Nanobody design against a DUF3846 domain-containing protein

The target is a DUF3846 domain-containing protein from Eubacteriales: MKTIKITADNLLSVIDINLNDYREVQKALDCDFFESVKTEKMFRYFGEPMMIFVDESGLIKGLPVNAVGSVLYGTPEHGYPICGDIIFAVPVREYTEAPDDVEKMKAKMLKDFDFLMEVQE

The starting nanobody, numbered sequentially rather than by an antibody scheme: QVQLQESGGGLVQAGGSLRLSCVASGRIDDYYLNVWFRQAPGKERKFVAAILGGFATYAESVKGRFTISRDNAKNTVHLQMNSLKPEDTAVYYCHSPNTDTYESYWGKGTQVTVSS

The predicted pose of the binder on its target:
């Protein structure tokens, strides 16, 4: 299944990953443990349920702040940044799905963050 | 409508320091993403630094040398540039997207020239 990854240095890529295989997510984030983060601000931005997978210990490890992730999370409201790379996923009951239209999502994000992000690959 | 004005650019010797400022005509608070870019002649714009809610991030090429900060009382974003190198020569732009509306504002740029 295909989704969007955004690196902490602002590179957007479309990746092919099994979002229900935690080992694939760990490898894609280069982490031992990851967490899912879902906020009302993310829902408002995408107009649908959306979460990110991110290194659970990214802040403690001193991983770089992810600017796009922190904007979407709402860092000023929550008082904490998103650190490290992020992967988008859709929560559906007990499953995780990919976004329905990755190309539409990519186009929206590149427009809204146009000088911050570059497309990788 | 917010307008941004950069200042503090100039000519400096390698190893020197400059402090850039970006003043907004409207309020820029913790809910704005504040970004510095730079563009050398004939090159693409490159990300330099950003700050949101007191948390900063930097391009790898400037990490440890540049510091971004915000002075809310003066409605101003600063970029402190230390240990300047000739490859830092560029026009520096500030950019301030609103994180709720994604409306964004650009400055006109300030020239930084680092002589060897």

All structures and changes in binding described here are computed predictions, not laboratory measurements.

Round 1. The first change to the nanobody is F55V, in CDR2, where the phenyl ring lies against the target's T75 and the loop residues G79, Y80 and P81. The modelled interface deteriorates sharply compared with the starting design. The variant has no reliable placement on the target, so its contacts cannot be read. Valine is hydrophobic too, but it is probably too short to cover the surface that the flat ring spans.

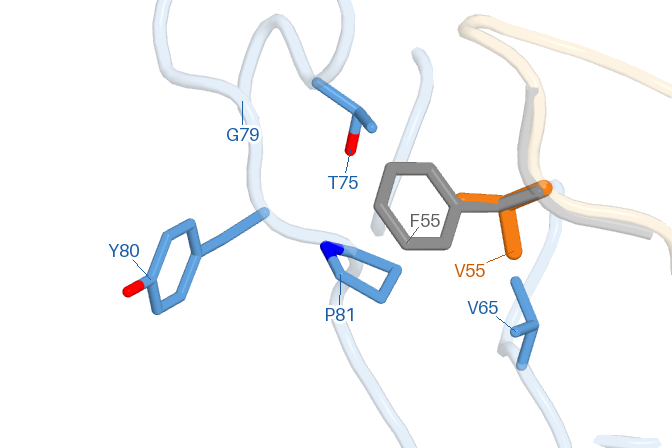
F55V, with the variant laid onto the earlier design's pose, showing the old side chain in gray, the new one in orange and target residues V65, T75, G79, Y80 and P81 in blue. These views use one predicted model apiece and draw its polar contacts as dashes; the text goes by what most predictions agree on, which may be fewer bonds.

Round 2. L33V/A56N alters CDR1 and CDR2 of the starting design. L33 rests on the target's helical V71, while A56 only grazes the target's V65. The pair is predicted to destabilize the complex. The nanobody shifts, V33 meets the target's P76 instead of V71, and N56 finds no lasting partner. The binder's Y31 and L52 both leave P76, and L52 trades the target's S70 for A67. The shorter side chain at 33 may let the binder slip, but the effects of the two changes cannot be separated.

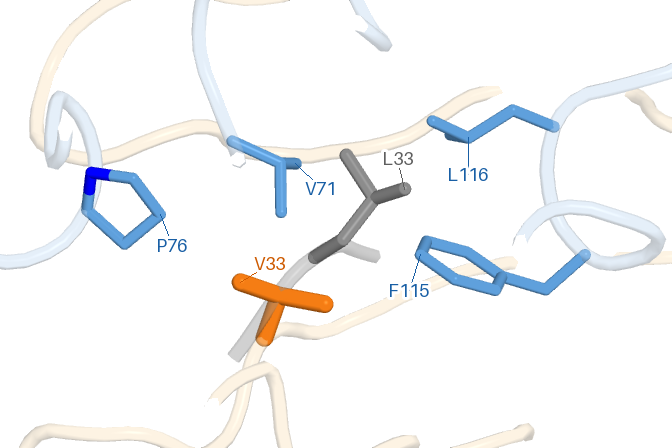
L33V with target residues V71, P76, F115 and L116.

Round 3. T99N replaces a CDR3 threonine that hydrogen-bonds to the target's K41 and touches its V71. A large destabilization is predicted, and the model cannot settle on a binding position. Asparagine can also accept a hydrogen bond from lysine, so polarity alone seems insufficient. Threonine's compact pairing of a hydroxyl and a methyl group probably suits a spot with a charged neighbor and a hydrophobic one.

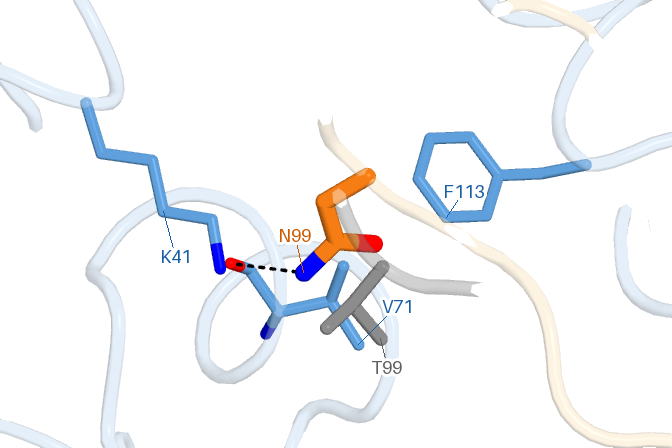
T99N with target residues K41, V71 and F113.

Round 4. In Y31N/L52Y, the CDR1 residue Y31 starts out against the target's P76 and E77, and the CDR2 residue L52 against its S70, V71 and P76. The modelled interface improves, and both changes are carried forward. Y52 keeps the leucine's partners, adds the target's T75 and hydrogen-bonds to its K41, while N31 only brushes that lysine. The binder's D30 takes up contact with P76, and F55 loses the target's G79. The gain could come from the ring at 52, from removing bulk at 31 or from both.

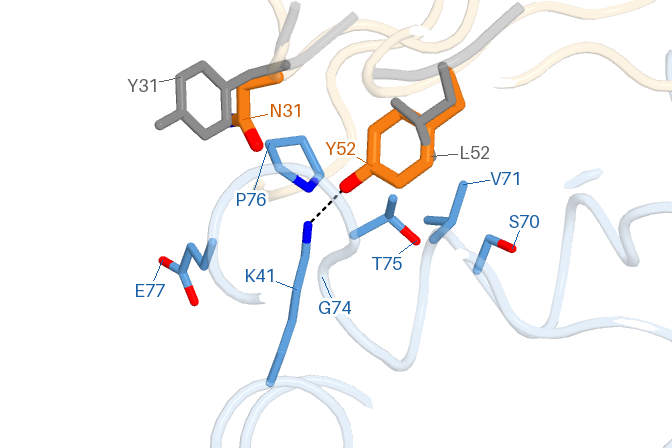
Y31N/L52Y with target residues K41, S70, V71, G74, T75, P76 and E77.

Round 5. F55I/T99R is made on the best design so far, in which F55 touches the target's V65, T75 and P81, and T99 still bridges its K41 and V71. Together the changes are predicted to destabilize the complex severely, leaving no dependable bound arrangement. Isoleucine lacks the ring's broad face, and arginine would bring a long, positively charged side chain close to a lysine. Either could be responsible.

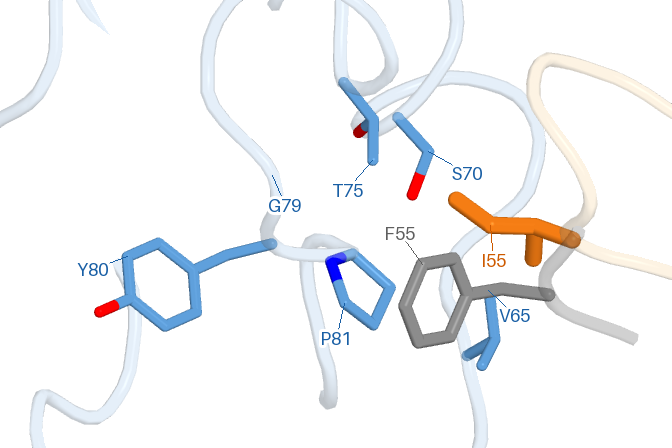
F55I with target residues V65, S70, T75, G79, Y80 and P81.

Round 6. Y102H changes a CDR3 tyrosine that sits among the target's helical residues Y45, V71, D112 and F113. Here the modelled interface deteriorates. Of those partners, H102 keeps only Y45. The smaller, more polar imidazole probably cannot fill this largely hydrophobic site as tyrosine does.

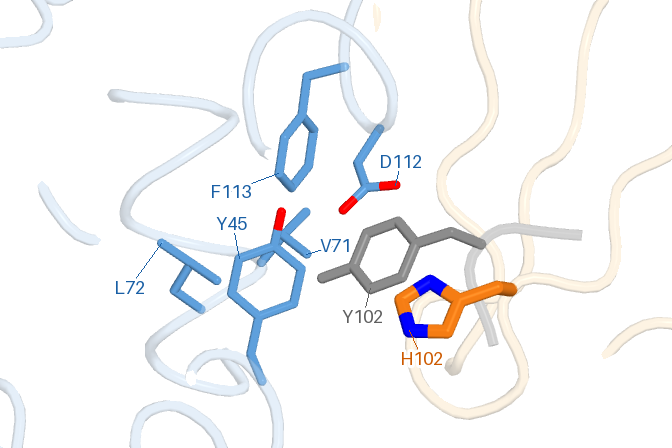
Y102H with target residues Y45, V71, L72, D112 and F113.

Round 7. G53V adds a side chain in CDR2, at a glycine that makes only glancing contact with the target's T75 and P76. The change is predicted to destabilize the complex. V53 does press against both residues, but the binder's Y52 loses T75 and its hydrogen bond to the target's K41, and T57 loses its side-chain contact with the target's V65. Valine may crowd its neighbors or disfavor a backbone shape that glycine allows, so the new contact comes at the expense of existing ones.

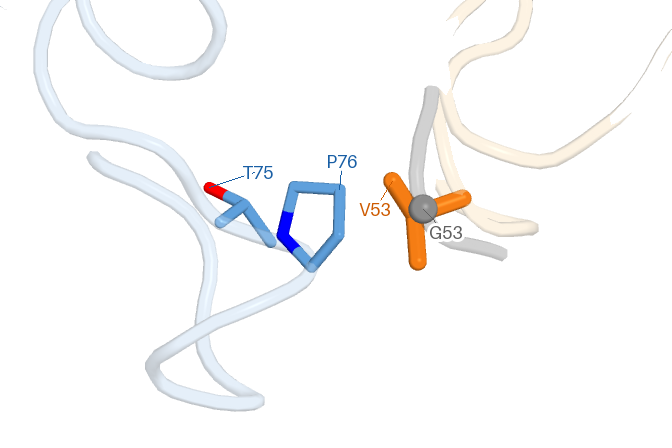
G53V with target residues T75 and P76.

Round 8. F55G removes the CDR2 ring that contacts the target's V65, T75 and P81. The modelled interface deteriorates greatly. G55 merely skims V65 and P81 and no longer reaches T75. The likely cause is the loss of buried hydrophobic surface, perhaps compounded by a more flexible loop.

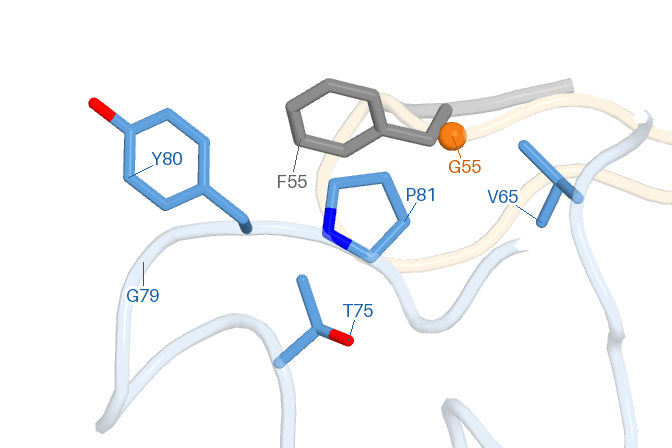
F55G with target residues V65, T75, G79, Y80 and P81.

Round 9. Y52F/F55V changes both CDR2 aromatics. Y52 hydrogen-bonds to the target's K41 and lies along S70, V71, T75 and P76, while F55 covers the target's V65, T75 and P81. The prediction is a strongly destabilized complex. F52 has no hydroxyl to offer K41, neither new residue reaches T75, and the binder's Y102 comes away from V71. Round 1 makes the valine a suspect, although this pair alone cannot apportion the loss.

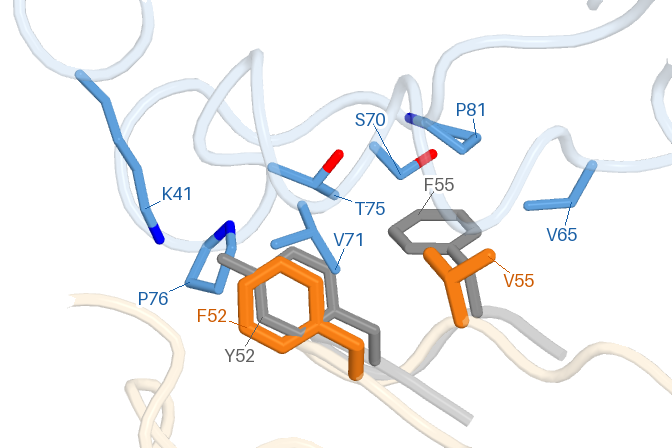
Y52F/F55V with target residues K41, V65, S70, V71, T75, P76 and P81.

Round 10. F55V is now made alone on the design from round 4, replacing the ring that touches the target's V65, T75 and P81. The modelled interface deteriorates by a wide margin. V55 holds on to V65 and P81 but not T75, and the binder's T57 loses its hydrogen bond to the V65 backbone. The valine is therefore enough to cause a large loss without Y52F. The ring probably both bridges the target's helix and loops and helps to position the rest of CDR2.

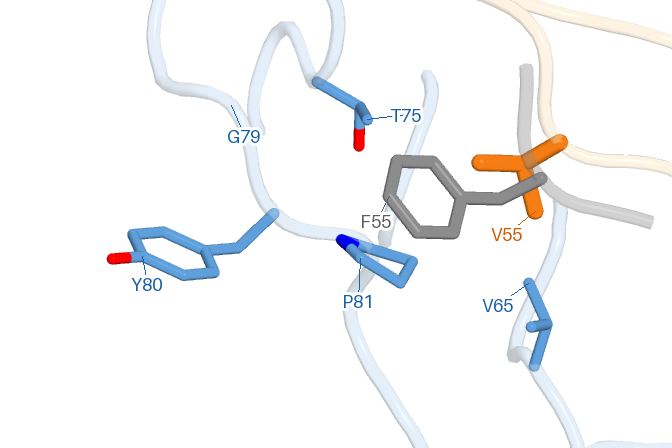
F55V with target residues V65, T75, G79, Y80 and P81.

Round 11. T57N changes the CDR2 threonine that rests against the target's V65 and hydrogen-bonds to its backbone. This is predicted to stabilize the complex, and N57 joins the best design so far. It keeps the bond to V65, adds hydrogen bonds to the target's A8 backbone and to N10, and touches A67. Elsewhere, the binder's N31 bonds to the target's K41, and L33 reaches F113. An amide extends farther than threonine's hydroxyl and has separate donor and acceptor groups, which plausibly suits the exposed backbone of these loops.

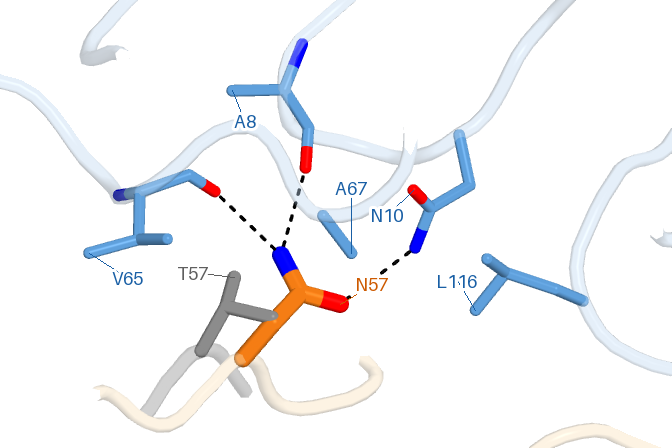
T57N with target residues A8, N10, V65, A67 and L116.

Round 12. P97L replaces a CDR3 proline that leans on the target's F115. The modelled interface improves, and the change is kept. L97 contacts the target's F113 as well as F115, while the binder's F55 regains G79 and N57 settles against V65. The N31 bond to the target's K41, the L33 contact with F113 and a salt bridge from the binder's K46 to the target's E118 all disappear. Leucine's longer hydrophobic side chain probably fits the two phenylalanines well enough to outweigh those losses.

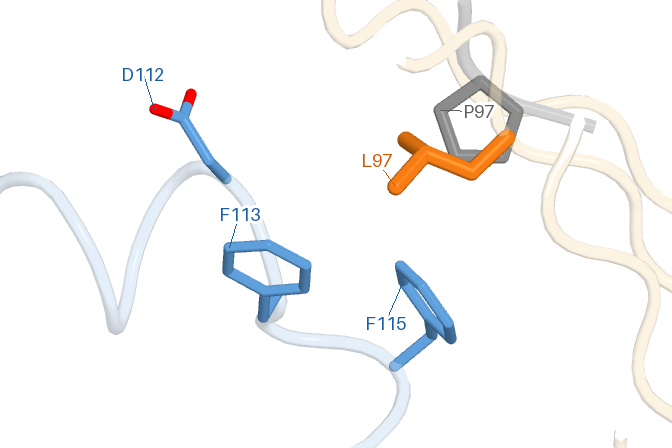
P97L with target residues D112, F113 and F115.

Round 13. T99I is made on the design from round 12, where T99 hydrogen-bonds to the target's K41 and sits against V71. The complex is predicted to be heavily destabilized. I99 still touches V71 but cannot bond to K41. The binder's Y52 also loses its bond to that lysine, and Y102 loses V71. Isoleucine keeps threonine's branching, so the missing hydroxyl, the extra bulk or both are the likely cause.

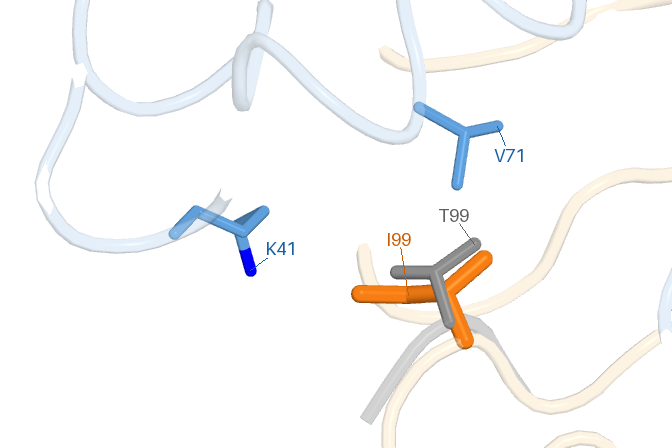
T99I with target residues K41 and V71.

Round 14. Y52F, this time alone, removes the hydroxyl from a CDR2 residue that bonds to the target's K41 and contacts S70, V71, T75 and P76. The modelled interface is essentially unchanged, and Y52 stays. F52 keeps the same contacts apart from the hydrogen bond. That bond thus appears to add little in this design, perhaps because T99 already engages the lysine.

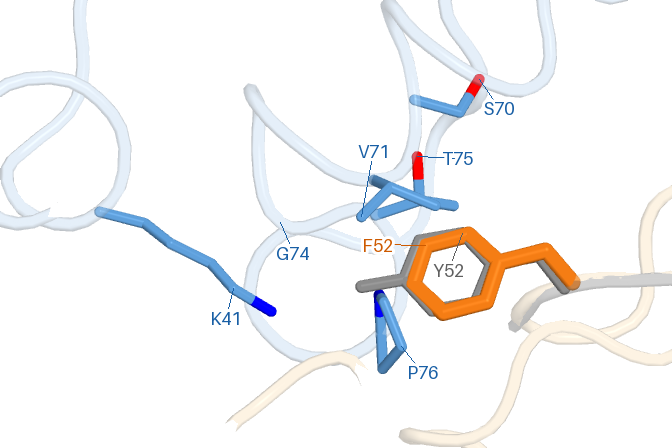
Y52F with target residues K41, S70, V71, G74, T75 and P76.

Round 15. T99M puts a long, flexible side chain in place of the CDR3 threonine between the target's K41 and V71. The modelled interface deteriorates drastically, and no trustworthy bound position emerges. Every replacement tried at 99 is larger than threonine and lacks its hydroxyl, which suggests a tight site that needs a small hydrogen-bonding residue.

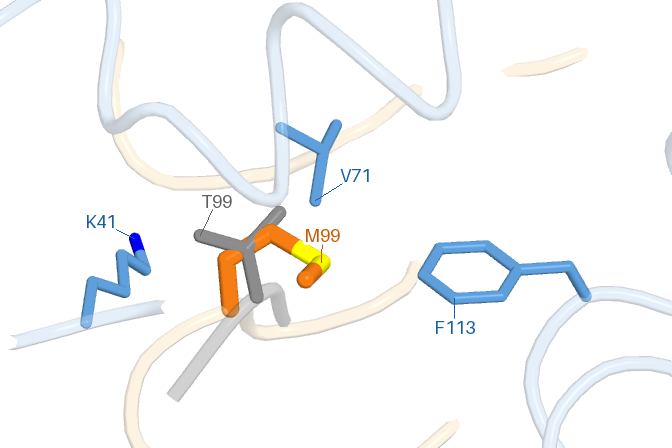
T99M with target residues K41, V71 and F113.

Round 16. Y52L restores the original leucine in place of the tyrosine that bonds to the target's K41 and lies over S70, V71, T75 and P76. Predicted stability stays about level, so the change is not adopted. L52 keeps S70, V71 and P76 but loses T75 and the hydrogen bond, and the binder's D30 leaves P76. Meanwhile, the binder's T99 gains a backbone hydrogen bond with K41 and D100 forms a salt bridge to it, which may compensate. The ring at 52 seems dispensable here, a further reason not to credit it alone for round 4.

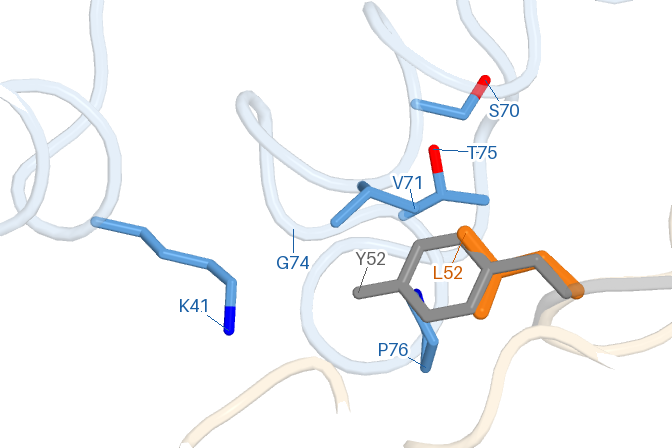
Y52L with target residues K41, S70, V71, G74, T75 and P76.

The best design overall is the one from round 12, carrying Y31N/L52Y/T57N/P97L. Its interface is modelled with confidence and is predicted to be much more stable than that of the starting design.

Final sequence: QVQLQESGGGLVQAGGSLRLSCVASGRIDDNYLNVWFRQAPGKERKFVAAIYGGFANYAESVKGRFTISRDNAKNTVHLQMNSLKPEDTAVYYCHSLNTDTYESYWGKGTQVTVSS

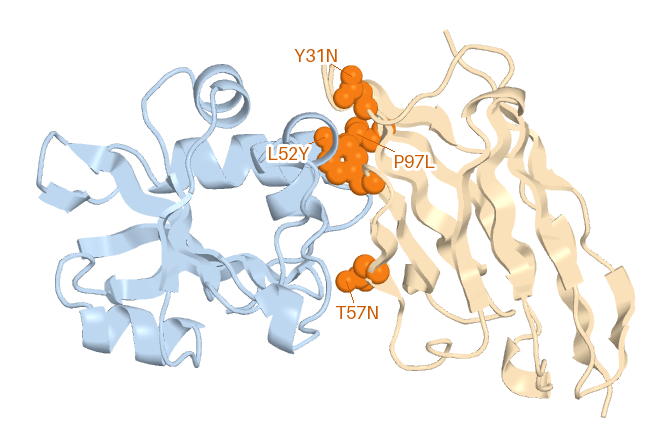
The final complex, with the target in pale blue, the nanobody in pale orange and the side chains that differ from the start as orange spheres.

Against this target, the predictions favor broad hydrophobic contact combined with a few well-placed polar groups. The most sensitive binder positions tested are 55 and 99. Position 55 favors a large, flat ring across the target's T75, G79 and P81, and position 99 favors threonine, which bonds to the target's K41 while touching V71. Tyrosine at 102 suits the site formed by the target's Y45, V71, D112 and F113. Leucine at 97 covers the target's F113 and F115, with the binder's L33, F37, H95 and W106 also gathered around F115 and F47 against the target's L116. At 57, the predictions favor an amide that can bond to the target's backbone at V65. Position 52 is more tolerant, with tyrosine, phenylalanine and leucine all covering the target's S70, V71 and P76 to similar effect.

The predictions argue against smaller, nonaromatic residues at 55, bulkier residues without a hydroxyl at 99, histidine at 102, valine in place of G53 and the L33V/A56N pair. They favor an added contact when it fits with the main ones around it, and not when it displaces them.